# Designing an antibody against an S1 domain protein from Bacteroidota

A phenylalanine on one of the target's strands forms a meeting point for the starting antibody's heavy and light chains. Nearby, the long CDR-H3 loop pairs with a target strand, backbone to backbone. The target is the conserved virulence factor B first S1 domain-containing protein from Bacteroidota, possibly just one domain of it.

Target sequence: MEIGKTNRLKAARTTEFGFFLVDEEGNEVLLPNAYVSEELKLDDEIDVFIYRDSENRIVATTLKPYVELEEFAYLKVNQVNKFGAFLDWGLLKDLMVPFSEQNERMEEGNSYVIFMFMDESS

Starting antibody Fv: VH: QVQLQQSGAEVKKPGESLKISCKGSGYSFTEYFIGWVRQMPGKGLEWMGIIVLARSKTRYSPSFQGQVTISADKSISTAYMQWSSLKASDTAMYYCARVGVISRSTNVIVLAGGFDIWGQGTMVTVSS VL: DIQMTQSPSTLSASVGDRVTITCRASQSIDSDVAWYQQKPGKAPKLLIYQTSKLASGVPSRFSGSESGTEFTLTISSLQPDDFATYYCQQYSVIPWTFGQGTKLEIK

All structures and binding outcomes here are computed predictions, and none has been measured in an experiment. Antibody residues are marked heavy or light and numbered sequentially along each chain; unmarked residues belong to the target.

## 1. Heavy I50Y/K57V/T106L

In CDR-H2, heavy I50 rests on F72 and heavy K57 on F115, while heavy T106 in CDR-H3 shares a backbone hydrogen bond with D119. What happens with tyrosine, valine and leucine in their places?

Result: The candidate is predicted to impair binding, so the starting design stays. Heavy Y50 still meets F72, heavy V57 adds contact with E70, and heavy R59 bonds to the E70 backbone. However, light I94 loses F72, and heavy L106 touches D119 without the backbone bond. Either loss could be responsible.

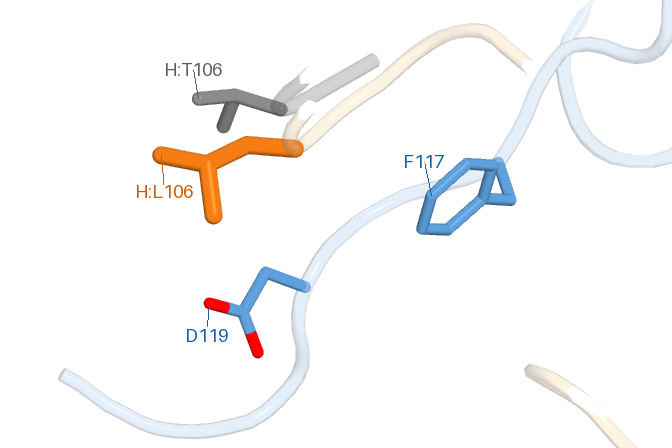
Heavy T106L beside F117 and D119, with the old side chain gray, the new one orange and target residues blue. The close-ups each come from a single predicted structure, whose polar contacts are dashed; a bond that most other predictions lack is treated as absent in the text.

## 2. Heavy N107G

Heavy N107 in CDR-H3 pairs its backbone with that of F117. How does glycine fare here?

Result: This change is predicted to impair binding and is dropped. The backbone bond survives and heavy S105 gains a hydrogen bond to E101, but heavy R104 loses F117 and its D119 salt bridge, and heavy V108 leaves I114. Glycine's flexibility may unsettle the neighboring residues.

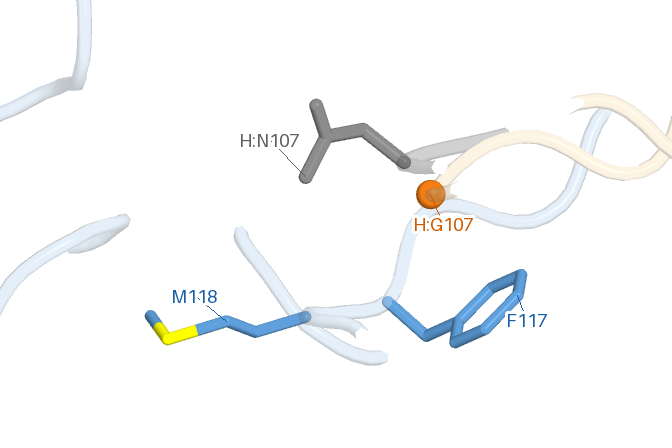
Heavy N107G with target F117 and M118.

## 3. Heavy K57V

Heavy K57 lies against F115. What does valine do here on its own?

Result: Valine is predicted to improve binding, giving the best design so far. It touches both E70 and F115, and heavy R59 gains a hydrogen bond to the E70 backbone. A compact nonpolar side chain probably suits this aromatic surface better than lysine. The first candidate's setback therefore seems to involve its other changes.

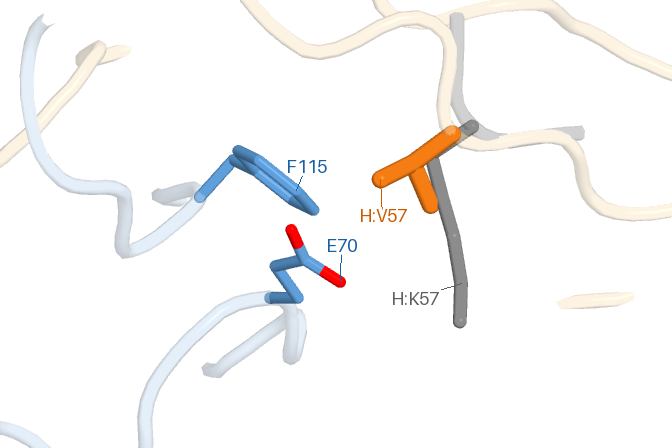
Heavy K57V with target E70 and F115.

## 4. Heavy I102P/S105A/I109L

Within CDR-H3, heavy I102 bonds to the N103 backbone and touches E104, M106 and Y112. Heavy S105 grazes E101 and F117, and heavy I109 bonds to the F115 backbone and leans on F117. What follows from proline, alanine and leucine at these positions?

Result: The combination is predicted to impair binding greatly and is discarded. No reliable placement of the antibody emerges, so there are no contacts to interpret. Proline lacks an amide hydrogen and might disrupt the pairing with N103, but its effect is not isolated.

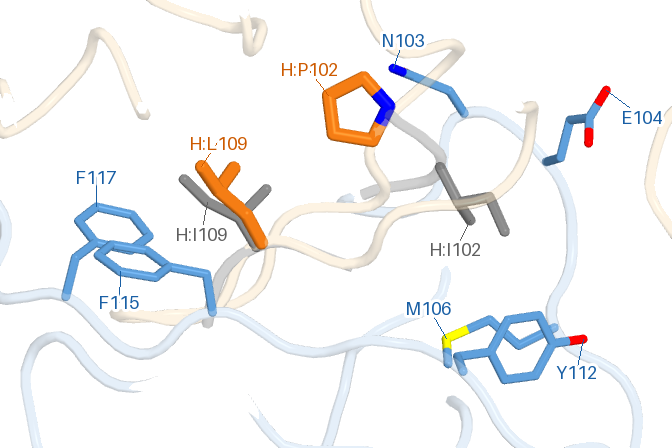
Heavy I102P/I109L with target N103, E104, M106, Y112, F115 and F117.

## 5. Heavy T106K/N107R and light S92T

Heavy T106 now only skims F117, M118 and D119, and heavy N107 pairs with the F117 backbone. Light S92 in CDR-L3 brushes V113. What comes of long, basic side chains in CDR-H3 and a threonine in CDR-L3?

Result: Together they are predicted to improve binding, and all are carried forward. Heavy K106 makes a backbone bond with D119. Heavy R107 keeps its pairing, lies on L95 and bonds to the R52 backbone, while light T92 meets Y74. The wider contact may outweigh the lost salt bridge between heavy R104 and D119, though no single change can take the credit.

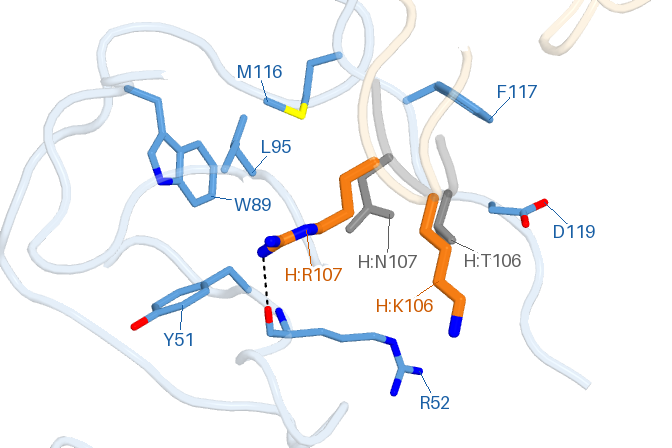
Heavy T106K/N107R with target R52, L95, F117, D119 and nearby residues.

## 6. Heavy K106P

Heavy K106 holds D119 through a backbone hydrogen bond. What is the effect of proline?

Result: Predicted binding is about the same, and lysine stays. Proline keeps the D119 bond, presumably through its carbonyl oxygen. This suggests that backbone placement matters more here than positive charge.

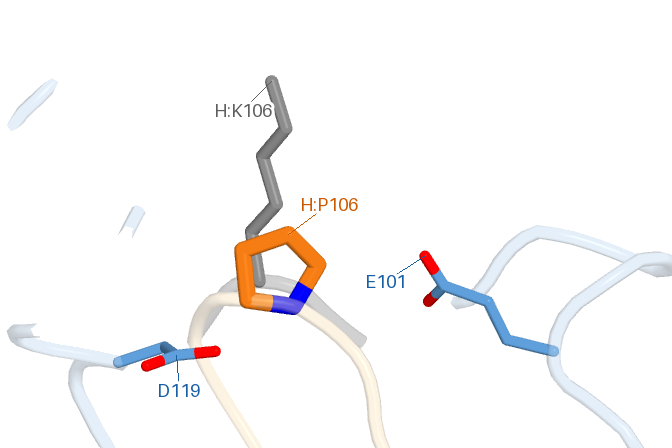
Heavy K106P with target E101 and D119.

## 7. Heavy R107G/V108I and light D30E

Heavy R107 contacts R52, L95 and F117, and heavy V108 sits against I114. Light D30 in CDR-L1 touches Y74. How does the design respond when the arginine becomes glycine and the others each grow by a carbon?

Result: The candidate is predicted to impair binding severely and is set aside. Heavy I108 and light E30 keep their partners, but heavy G107 retains only the F117 backbone bond. Heavy I109 stops packing against F115, while heavy R55 gains a salt bridge to E120. Glycine is the likeliest cause, since it also fares poorly alone in candidate 2.

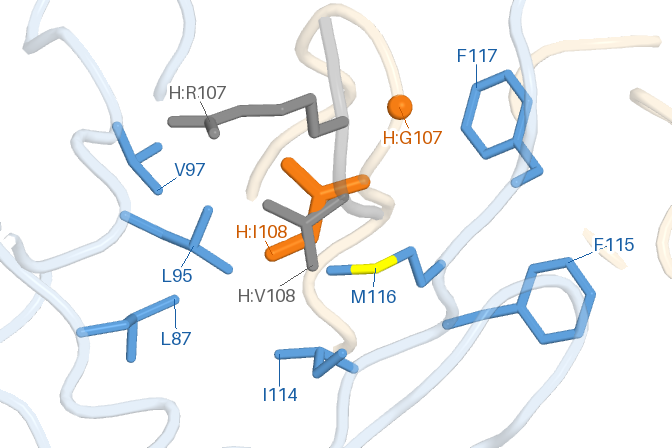
Heavy R107G/V108I with target L87, L95, V97 and I114 through F117.

## 8. Heavy I102L/K106S and light T92S

Heavy I102 pairs with N103 and rests on E104, M106 and Y112. Heavy K106 bonds to D119, and light T92 touches Y74. What happens with leucine at the first position and serine at the others?

Result: These changes are predicted to impair binding, and none is kept. Heavy L102 loses only M106. Heavy S106 gives up the D119 bond, and light S92 loses Y74. The serines may have loosened the interface, although this candidate cannot separate them from the leucine.

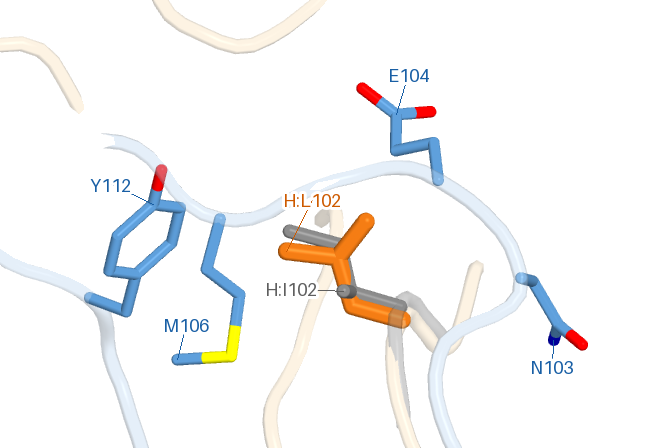
Heavy I102L with target N103, E104, M106 and Y112.

## 9. Heavy I102M

The branched side chain of heavy I102 lies across E104, M106 and Y112. How does unbranched methionine compare?

Result: Predicted binding hardly moves, so isoleucine remains. Methionine preserves the packing and the N103 bond and adds a backbone bond with E104. The contacts do not explain why that addition brings no gain.

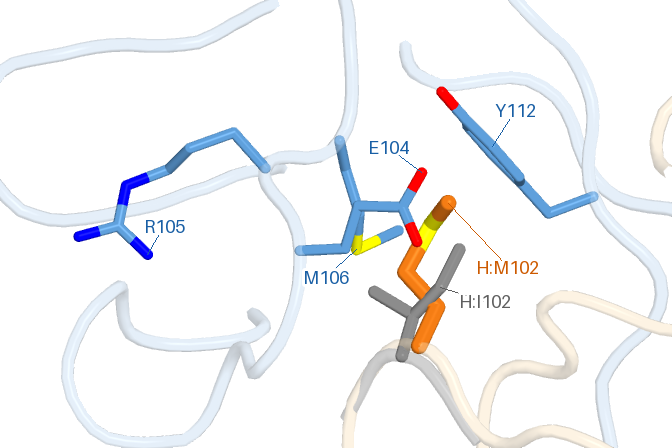
Heavy I102M with target E104, R105, M106 and Y112.

## 10. Heavy I102L/S103A/R107Y

Heavy I102 contacts N103, E104, M106 and Y112, and heavy S103 bonds to the E101 backbone and touches Q102. Heavy R107 reaches R52, L95 and F117. What do leucine, alanine and tyrosine do in their places?

Result: This candidate is predicted to improve binding and becomes the best design so far. Heavy L102 keeps the same partners, heavy A103 retains Q102 without serine's hydrogen bond, and heavy S105 gains V97. Heavy Y107 preserves arginine's contacts, adds hydrogen bonds to the D53 and M118 backbones, and packs against M118. A rigid ring with a polar tip plausibly suits this mix of nonpolar side chains and exposed backbone, but tyrosine is not tested alone.

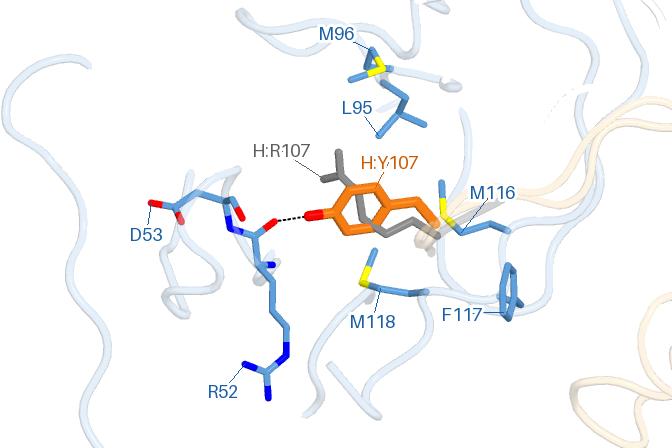
Heavy R107Y with target R52, D53, L95, M96, M116, F117 and M118.

## 11. Heavy L102M

Heavy L102 bonds to N103 and covers E104, M106 and Y112. What does methionine do in this revised loop?

Result: It leaves predicted binding essentially unchanged, and leucine stays. Methionine again keeps the contacts and adds a backbone bond with E104. These similarly sized nonpolar residues appear interchangeable here.

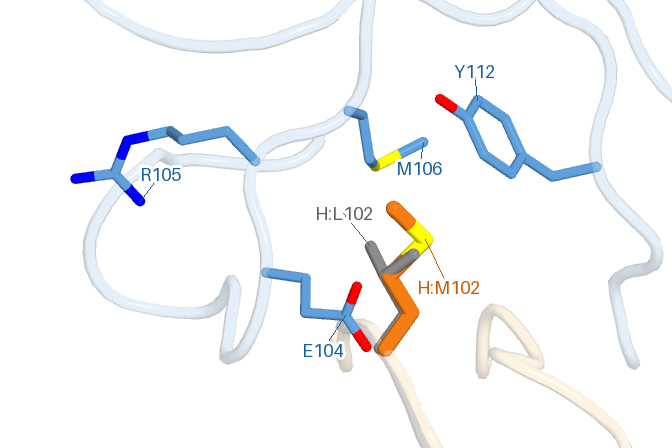
Heavy L102M with target E104, R105, M106 and Y112.

## 12. Heavy V108I

Heavy V108 nestles against I114 and M116. What is the effect of an extra carbon on this nonpolar patch?

Result: No clear difference in binding is predicted, so valine is retained. Isoleucine also reaches L95 and V97, and heavy A54 gains F117. Meanwhile, heavy S105 loses V97 and heavy Y107 loses its R52 bond, so gains and losses may cancel.

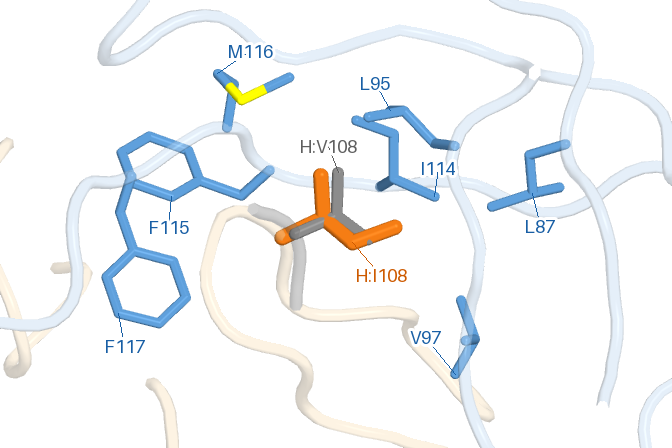
Heavy V108I with target L87, L95, V97 and I114 through F117.

## 13. Heavy L102G

Heavy L102 meets E104, M106 and Y112, and its backbone pairs with N103. What happens when the side chain is removed?

Result: Predicted binding holds about level, and the best design so far keeps leucine. Glycine loses the packing but forms backbone bonds with N103 and E104. This position seems to work mainly through its backbone, which would also fit the poor showing of the candidate with proline here.

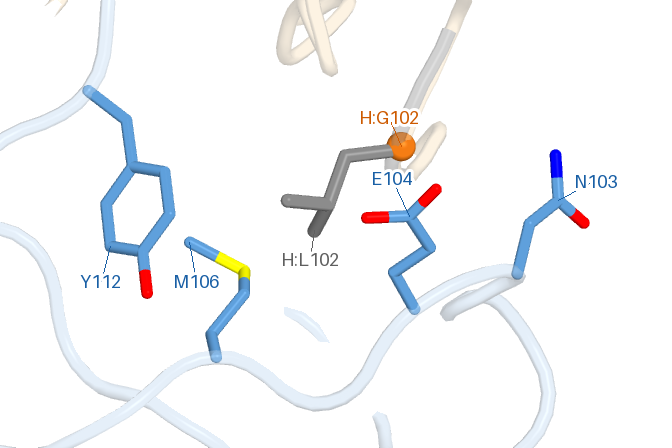
Heavy L102G with target N103, E104, M106 and Y112.

## 14. Heavy L111F

Heavy L111 in CDR-H3 touches V113 and pairs with its backbone. How does an aromatic ring fare at this spot?

Result: Phenylalanine is predicted to impair binding and is not adopted. It keeps V113 and adds F72, I114 and F115, and heavy R59 also meets F72. Yet heavy I50 loses F72, and heavy Y107 loses its bonds to R52 and M118. The ring may crowd the interface and shift the loop.

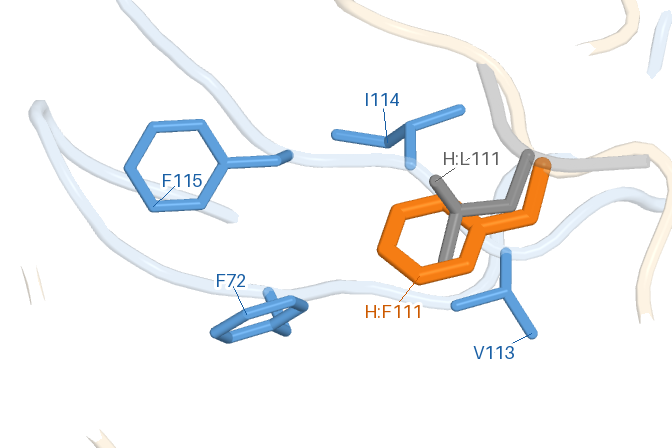
Heavy L111F with target F72, V113, I114 and F115.

## What does this target want from a binder?

The overall best design is candidate 10, which is predicted to improve binding greatly over the start. It carries heavy K57V/I102L/S103A/T106K/N107Y and light S92T.

Final sequence: VH: QVQLQQSGAEVKKPGESLKISCKGSGYSFTEYFIGWVRQMPGKGLEWMGIIVLARSVTRYSPSFQGQVTISADKSISTAYMQWSSLKASDTAMYYCARVGVLARSKYVIVLAGGFDIWGQGTMVTVSS VL: DIQMTQSPSTLSASVGDRVTITCRASQSIDSDVAWYQQKPGKAPKLLIYQTSKLASGVPSRFSGSESGTEFTLTISSLQPDDFATYYCQQYTVIPWTFGQGTKLEIK

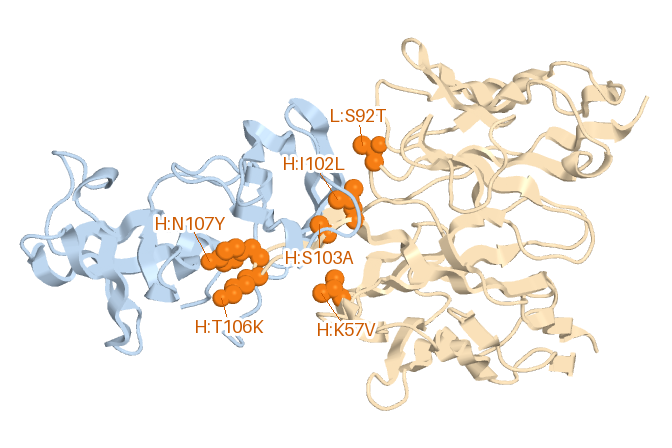
The whole final complex, with the target pale blue, the binder pale orange and side chains that differ from the start as orange spheres.

The predictions favor a CDR-H3 whose backbone pairs with the target's: heavy positions 106, 107, 109 and 111 along the stretch from V113 to D119, and heavy 102 and 104 at N103 and E101. Heavy 107 does best in designs with a large side chain that covers L95 and hydrogen bonds near R52, especially tyrosine. There is more freedom at heavy 102 (isoleucine, leucine, methionine or glycine), heavy 106 (lysine or proline) and heavy 108 (valine or isoleucine).

Around F72 and F115, the favored design offers nonpolar packing from heavy F33, I50, V52 and V57 and light I94, with valine at heavy 57 the only change predicted to help on its own. It also keeps salt bridges from heavy R55 to E70 and from light K53 to E104, though neither position is varied.

The predictions argue against glycine at heavy 107 and phenylalanine in place of heavy L111. Proline at heavy 102, leucine or serine at heavy 106 and tyrosine at heavy 50 are also suspect, though seen only alongside other changes. Overall, they favor side chains that fit while leaving the loop's backbone pairing intact.